Designing a nanobody against a bacterial cytoskeletal protein

The target is a polymer-forming cytoskeletal protein from bacteria, or possibly one domain of it.

Target sequence: MANTTIGSSIVIEGEITSQEAVVVQGTVKGKIETSQSVFVENSATVEADVTGESVEVSGNVTGNVDAQTRVEIKAEGSMVGDVKSPRILIADGARYKGSIDMGQ

Starting nanobody: QVQLQESGGGLVQPGGSLRLSCAASGTDSSLPNAGWYRQAPGKERELVASILGSDNTEYAESVEGRFTISRDNVKNTLYLQMNSLKPEDTAMYYCRDFEYGSWGQGTQVTVSS

Here is the predicted structure of the unmutated complex.
Amino acid sequence: MANTTIGSSIVIEGEITSQEAVVVQGTVKGKIETSQSVFVENSATVEADVTGESVEVSGNVTGNVDAQTRVEIKAEGSMVGDVKSPRILIADGARYKGSIDMGQ
Amino acid sequence: QVQLQESGGGLVQPGGSLRLSCAASGTDSSLPNAGWYRQAPGKERELVASILGSDNTEYAESVEGRFTISRDNVKNTLYLQMNSLKPEDTAMYYCRDFEYGSWGQGTQVTVSS
Repeated sequence: MANTTIGSSIVIEGEITSQEAVVVQGTVKGKIETSQSVFVENSATVEADVTGESVEVSGNVTGNVDAQTRVEIKAEGSMVGDVKSPRILIADGARYKGSIDMGQ
Repeated sequence: QVQLQESGGGLVQPGGSLRLSCAASGTDSSLPNAGWYRQAPGKERELVASILGSDNTEYAESVEGRFTISRDNVKNTLYLQMNSLKPEDTAMYYCRDFEYGSWGQGTQVTVSS
């Protein structure tokens, strides 16, 4: 239904707390926390810890990602940091460096 | 859904080598994101090696330089080449598919003189 979009020209240094899906097209430094999905789009630079229901990375993420259901790093995506999620999909072509924790 | 079957464990002397295999089968039997875990007696199960996507491999410090993870996408098989084995490598070894979280049944590796 509703989501929050951080446009490509936006730079946020701080903490984002939401109950909606968060779509990042710009720059976020600090923290993103939502009870729903986070989409880091191709144009985005995220230097933050990210917590969500699911997290999809098509842009650049530096930081730790904690997802309740799934983390996906798309072919165009790049991530450095630790991932905690019961399901992890890193597409062919994606760049990932870090440790994983799938729980259970 | 994926089903995993490990093989290749056994008894080996210190300094020896073993190659573990993990064959995937089922409806979606590819293993693009997978790894090897081990559980020594009295210890928690720990990640030993992982391969994510096309070229991202990572190893536990205790096995770096001695173990090599690889994958054959034609056979849908994950491998762990274990060289220079030490008694502390004794454990039950499990493969795990990271997309579905599935585990194999495990294969025992015992390193003793």

The site lies mostly near the target's C-terminus. It takes in strand residues Arg70, Arg87 to Ile90, Tyr96, Lys97, Ser99 and Ile100, along with neighboring loops. All structures and binding outcomes here come from computation, and none is measured.

Each design is compared with the reference, the best design so far. Substitutions are always in the nanobody, which is numbered sequentially, and its binding loops are CDR1, CDR2 and CDR3. The first reference is the starting nanobody, which has no reliable placement on the target.

1. What does changing serine 54 to tyrosine do? This CDR2 residue has no established contacts. Result: The modelled interaction gets weaker. The nanobody still cannot be placed reliably, so contacts offer no explanation.

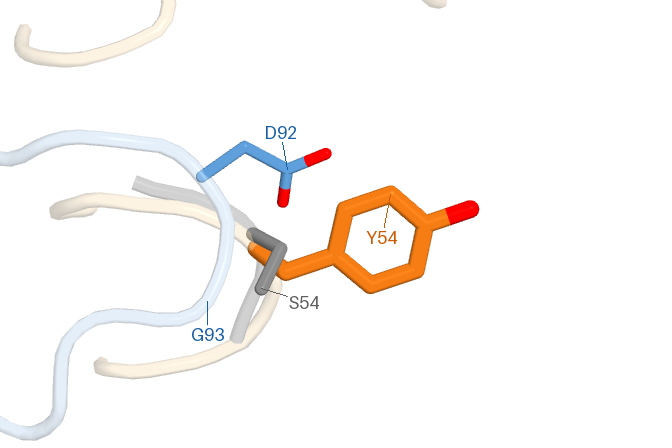
Serine 54 to tyrosine near target Asp92 and Gly93, with the old side chain gray, the new one orange and target residues blue. These views use one predicted model apiece and draw its polar contacts as dashes; some don't hold up in repeat predictions, and the text doesn't count them.

2. What about asparagine 33 to arginine in CDR1, with asparagine 56 to serine in CDR2? Neither has a known partner yet. Result: The pair is predicted to diminish binding. The placement remains uncertain, and the two effects cannot be separated.

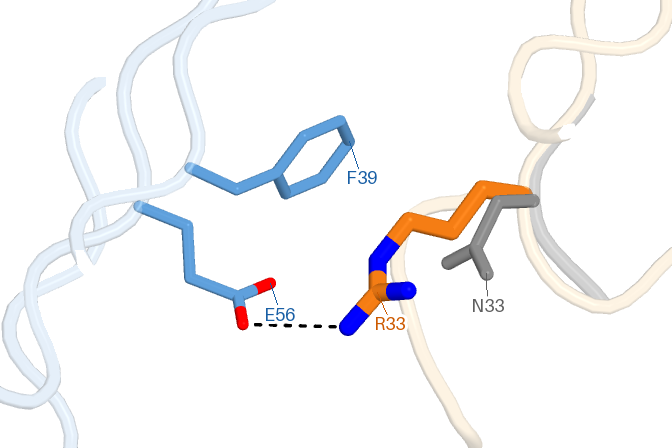
Asparagine 33 to arginine near target Phe39 and Glu56, with the old binder laid onto the new pose.

3. How does tyrosine 100 to aspartate fare? This CDR3 tyrosine also lacks defined contacts. Result: There is a large predicted gain, and this design becomes the reference. The nanobody now settles on the site, with Asp100 brushing target Arg87. Opposite charges may help, though so light a contact hardly explains the whole gain.

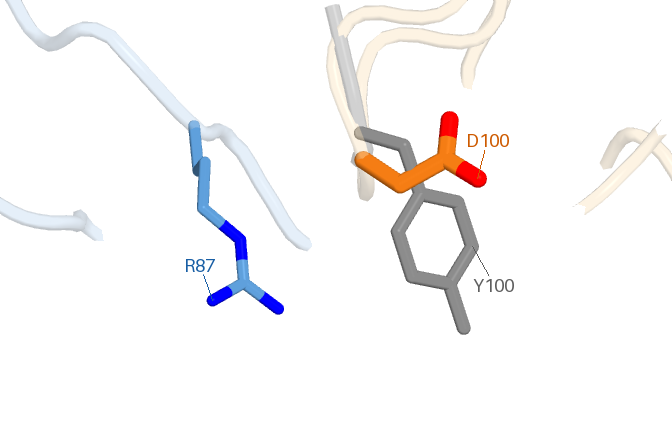
Tyrosine 100 to aspartate near target Arg87.

4. What follows from glycine 53 to leucine? This CDR2 glycine grazes target Ile90 and Ala91. Result: The design is expected to be a much weaker binder. Its placement becomes uncertain, perhaps because the loop has no room for a side chain or needs glycine's backbone freedom.

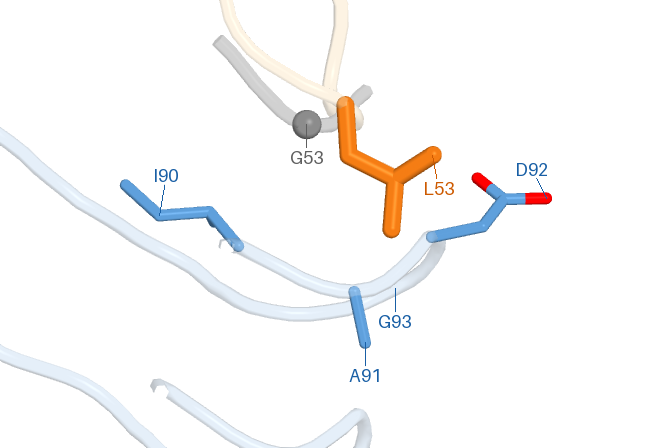
Glycine 53 to leucine near target Ile90 to Gly93, with the variant laid onto the earlier pose.

5. What happens with asparagine 33 to isoleucine? Asn33 now rests against target Leu89 and Ile90 and hydrogen-bonds to the Ile90 backbone. Result: The modelled interaction gets much weaker, and no reliable pose remains. Isoleucine matches its greasy neighbors, but its side chain cannot make the hydrogen bond, which probably matters more.

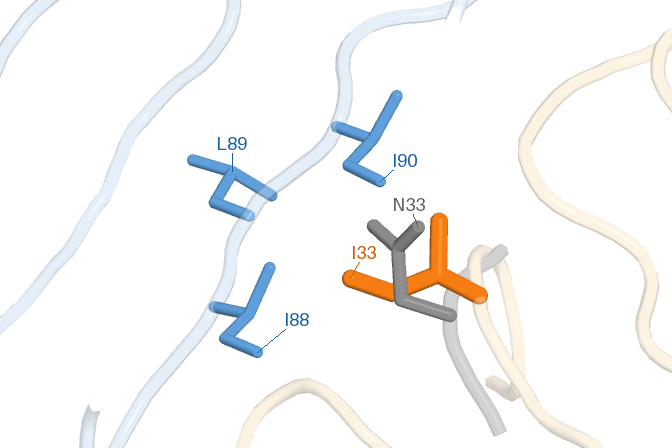
Asparagine 33 to isoleucine near target Ile88, Leu89 and Ile90.

6. How does glycine 101 to lysine compare? This CDR3 glycine lightly touches target Met102. Result: The substitution is computed to be strongly unfavorable. The nanobody loses its defined position, possibly because a side chain here crowds the target or reshapes the loop.

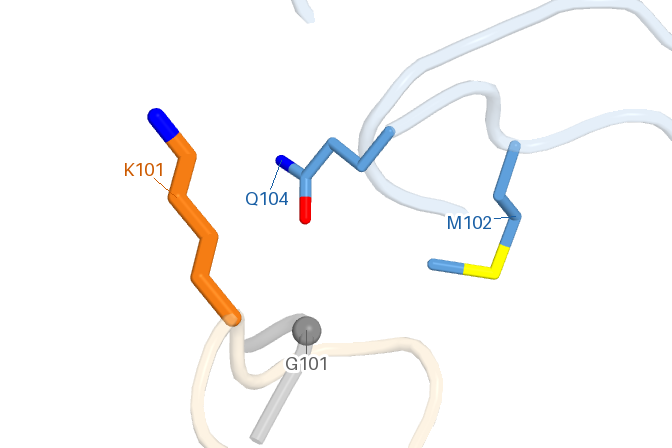
Glycine 101 to lysine near target Met102 and Gln104, with the variant laid onto the earlier pose.

7. What comes of leucine 52 to isoleucine with asparagine 56 to alanine? In CDR2, Leu52 nestles against target Ile90, Tyr96 and Ile100, while Asn56 leans on Tyr96. Result: A large predicted loss follows, leaving the pose uncertain. Altered branching at 52 or the shorter side chain at 56 could each loosen the fit around Tyr96.

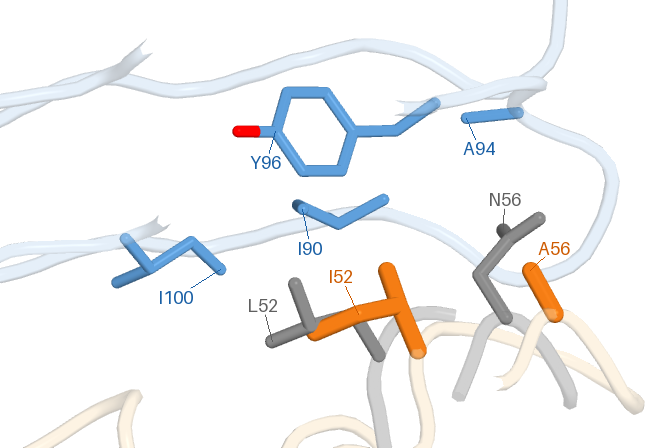
Leucine 52 to isoleucine and asparagine 56 to alanine near target Ile90, Ala94, Tyr96 and Ile100.

8. What does asparagine 33 to leucine do? Asn33 lies against target Leu89 and Ile90, bonded to the latter's backbone. Result: This is predicted to diminish binding sharply, with no dependable placement. Leucine is close to asparagine in shape, which again suggests that the polar amide is what counts.

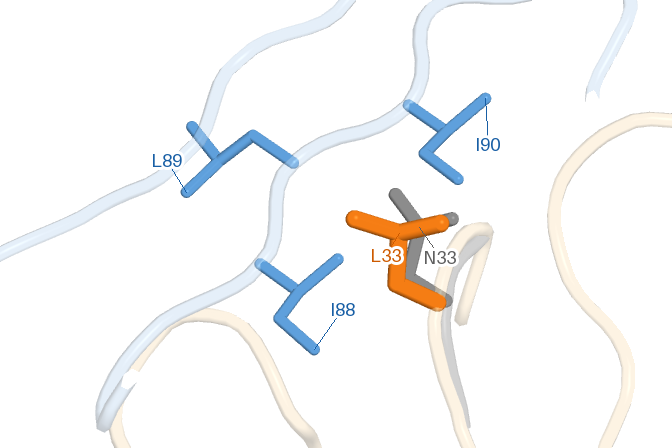
Asparagine 33 to leucine near target Ile88 to Ile90, with the variant laid onto the earlier pose.

9. What about glutamate 58 to asparagine with glycine 101 to valine? Glu58 in CDR2 skims target Lys97 and Gly98, and Gly101 skims Met102. Result: The design is expected to be a far weaker binder and cannot be placed reliably. Crowding at 101 would fit design 6, but either substitution could be responsible.

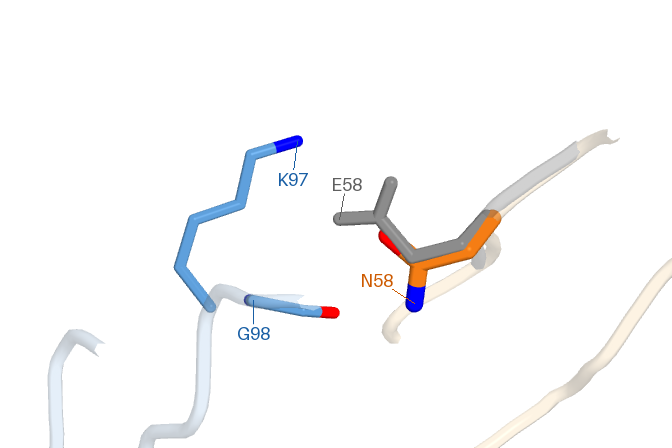
Glutamate 58 to asparagine near target Lys97 and Gly98, with the variant laid onto the earlier pose.

10. How does serine 54 to methionine fare? Ser54 now hydrogen-bonds to target Asp92 and the Gly93 backbone. Result: The modelled interaction gets weaker. Met54 lies against Asp92 but makes neither bond. Together with design 1, this suggests that the position suits a small polar side chain.

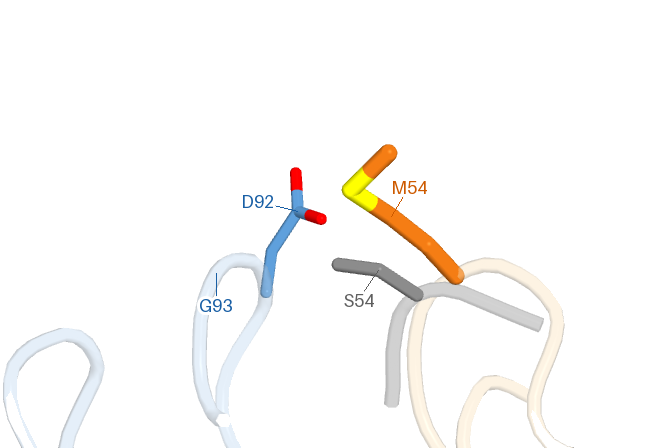
Serine 54 to methionine near target Asp92 and Gly93.

11. What happens with glycine 53 to threonine and aspartate 97 to asparagine? Gly53 grazes target Ile90 and Ala91, and Asp97 in CDR3 grazes Met102. Result: The combination is computed to be highly unfavorable, and the pose becomes unreliable. Design 4 casts suspicion on position 53, though this pair cannot settle the matter.

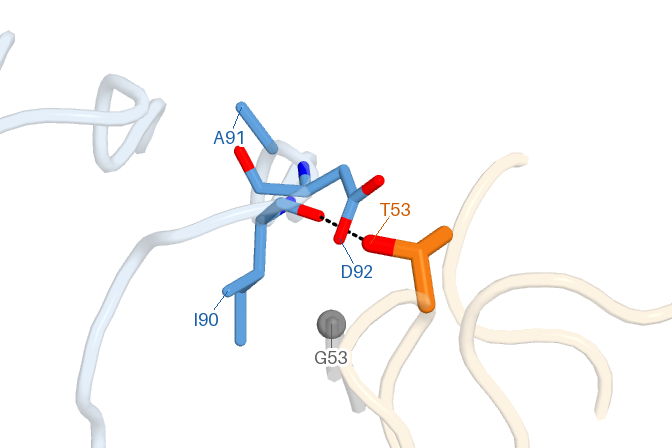
Glycine 53 to threonine near target Ile90, Ala91 and Asp92.

12. What follows from asparagine 56 to tyrosine? Asn56 leans on target Tyr96. Result: The substitution is predicted to boost binding and joins Asp100 in the new reference. Tyr56 lies against target Tyr96 and Lys97 and hydrogen-bonds to the Gly98 backbone. Its ring probably covers more surface while carrying a hydroxyl within reach of that backbone.

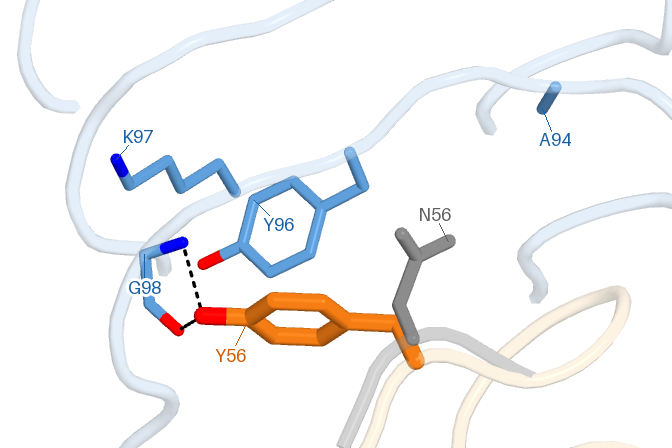
Asparagine 56 to tyrosine near target Ala94, Tyr96, Lys97 and Gly98.

13. What comes of proline 32 to serine with glutamate 58 to lysine? Pro32 in CDR1 has no lasting target contact, while Glu58 now touches and hydrogen-bonds to target Ser99. Result: The modelled interaction gets stronger, and both substitutions enter the reference. Ser32 makes no steady contact either, and Lys58 rests on target Gly98 without the Ser99 bond. These contacts do not explain the gain, and neither substitution can be credited alone.

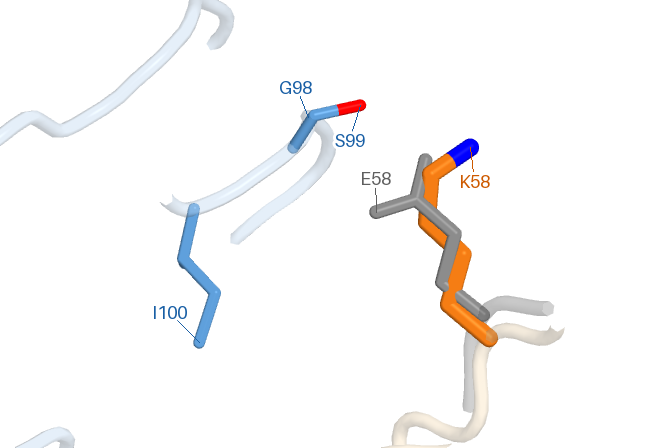
Glutamate 58 to lysine near target Gly98, Ser99 and Ile100.

14. How does tyrosine 56 to glycine compare? The tyrosine covers target Tyr96 and Lys97 and bonds to the Gly98 backbone. Result: The predicted loss is large. Gly56 keeps no steady contact, and the nanobody's Ser54 loses its bond to target Asp92. The tyrosine may therefore also steady the surrounding loop.

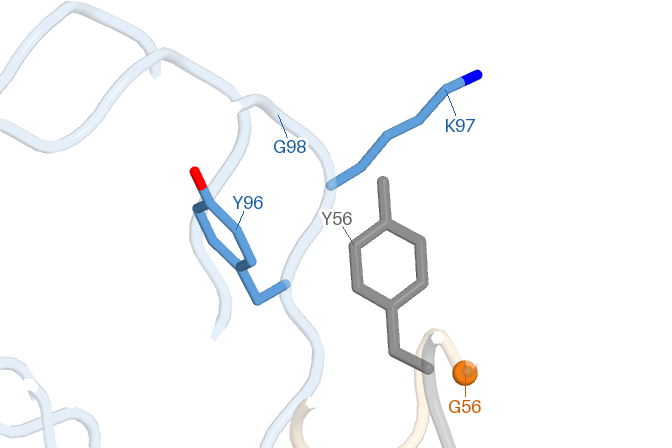
Tyrosine 56 to glycine near target Tyr96, Lys97 and Gly98.

15. What does tyrosine 56 to asparagine do? This restores the original residue in place of the ring lying along target Tyr96 to Gly98. Result: The design is expected to be a much weaker binder. Asn56 hydrogen-bonds to the target's Tyr96 backbone, but the ring's packing is gone and Ser54 loses its bond to target Gly93. A hydrogen bond alone seems insufficient here.

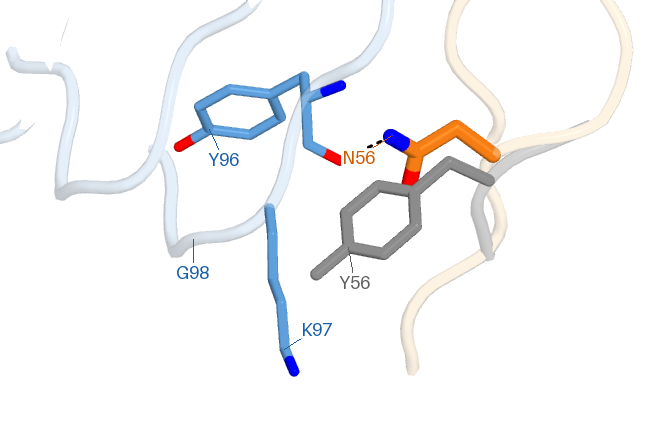
Tyrosine 56 to asparagine near target Tyr96, Lys97 and Gly98.

16. What about glutamate 99 to tryptophan? This CDR3 glutamate sits against target Leu89. Result: The substitution is computed to be strongly unfavorable. Yet Trp99 touches target Arg70, Arg87, Ile88 and Leu89, and its backbone hydrogen-bonds to Arg87. Wider contact may not make up for removing a negative charge near these arginines.

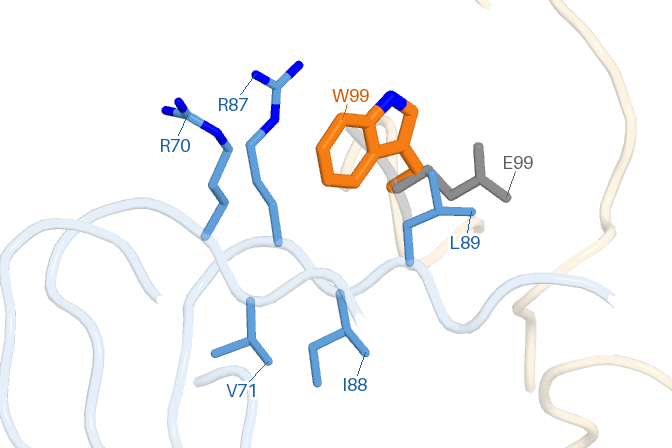
Glutamate 99 to tryptophan near target Arg70, Val71 and Arg87 to Leu89.

17. How does aspartate 97 to asparagine fare alone? Asp97 makes only glancing contact with target Met102. Result: Predicted binding is essentially unchanged, and the reference keeps Asp97. Asn97 makes the same light contact, so the charge seems dispensable. This points to Thr53 as the problem in design 11, although the reference has since changed.

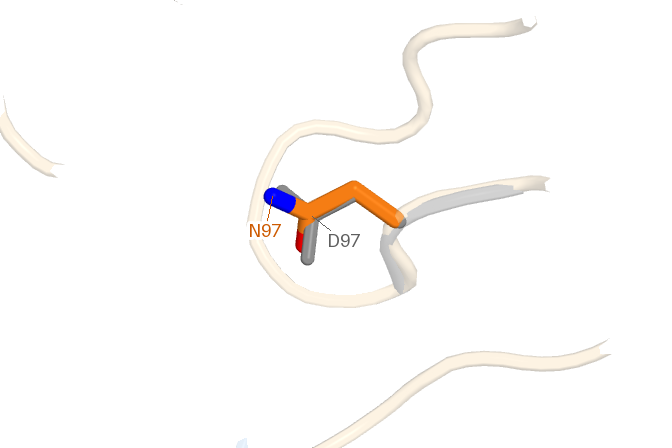
Aspartate 97 to asparagine, with no target residue close enough to be drawn.

18. What happens with glutamate 99 to lysine? Glu99 rests against target Leu89. Result: The modelled interaction gets far weaker. The nanobody shifts position, leaving Lys99 just brushing target Glu41. Repulsion from target Arg70 and Arg87 is a plausible cause and, like design 16, argues for an acidic residue here.

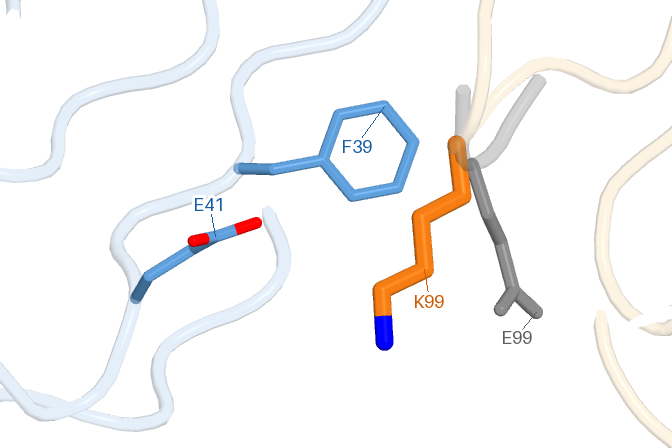
Glutamate 99 to lysine near target Phe39 and Glu41, with the old binder laid onto the new pose.

19. What follows from tyrosine 56 to phenylalanine? This removes the hydroxyl from the residue that touches target Tyr96 and Lys97 and bonds to Gly98. Result: There is a predicted loss, though smaller than with glycine or asparagine. Phe56 only grazes target Ala94, suggesting that the hydroxyl helps hold the ring in place.

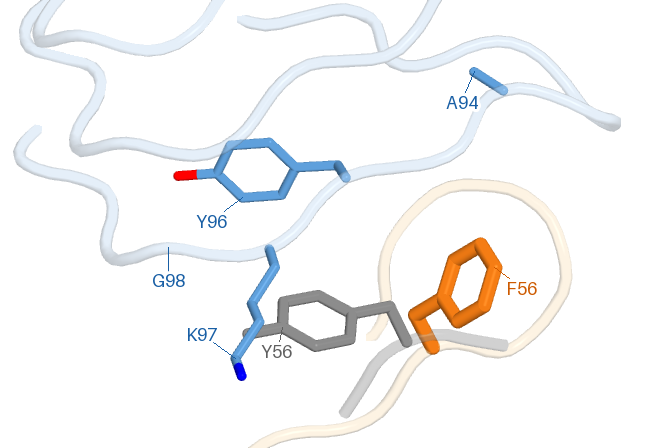
Tyrosine 56 to phenylalanine near target Ala94, Tyr96, Lys97 and Gly98.

The best design overall is design 13. It carries proline 32 to serine, asparagine 56 to tyrosine, glutamate 58 to lysine and tyrosine 100 to aspartate. Its interface is modelled with confidence, and it is expected to be a far stronger binder than the starting nanobody.

Final nanobody: QVQLQESGGGLVQPGGSLRLSCAASGTDSSLSNAGWYRQAPGKERELVASILGSDYTKYAESVEGRFTISRDNVKNTLYLQMNSLKPEDTAMYYCRDFEDGSWGQGTQVTVSS

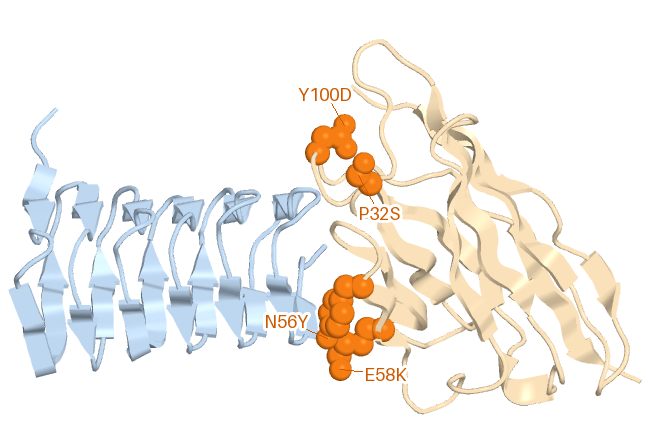
The whole final complex, with the target pale blue, the nanobody pale orange and side chains that differ from the start as orange spheres.

Against this target, the predictions favor a nanobody that combines backbone hydrogen bonds with hydrophobic packing. The nanobody's Phe98 pairs backbone to backbone with target Ile88 and lies against Ile100 and Met102. Its Arg96 rests on target Met102 and bonds to the backbones of Gly103 and Gln104, while its Leu52 meets target Ile90, Tyr96 and Ile100. These roles rest on the modelled structure, since none of the three is substituted alone.

Elsewhere in the nanobody, the predictions favor an amide at 33 for the target's Ile90 backbone, a small hydroxyl side chain at 54 for Asp92 and Gly93, and tyrosine at 56, with both ring and hydroxyl, for Tyr96 to Gly98. Acidic residues are preferred at 99 and 100, near the target's arginines. Ser32 and Lys58 are supported only as a pair, and position 97 accepts aspartate or asparagine. The computed outcomes argue against replacing Gly53 or Gly101 with larger residues, putting hydrophobic side chains at 33 or 54, shrinking Tyr56, or placing a bulky aromatic or positive side chain at 99.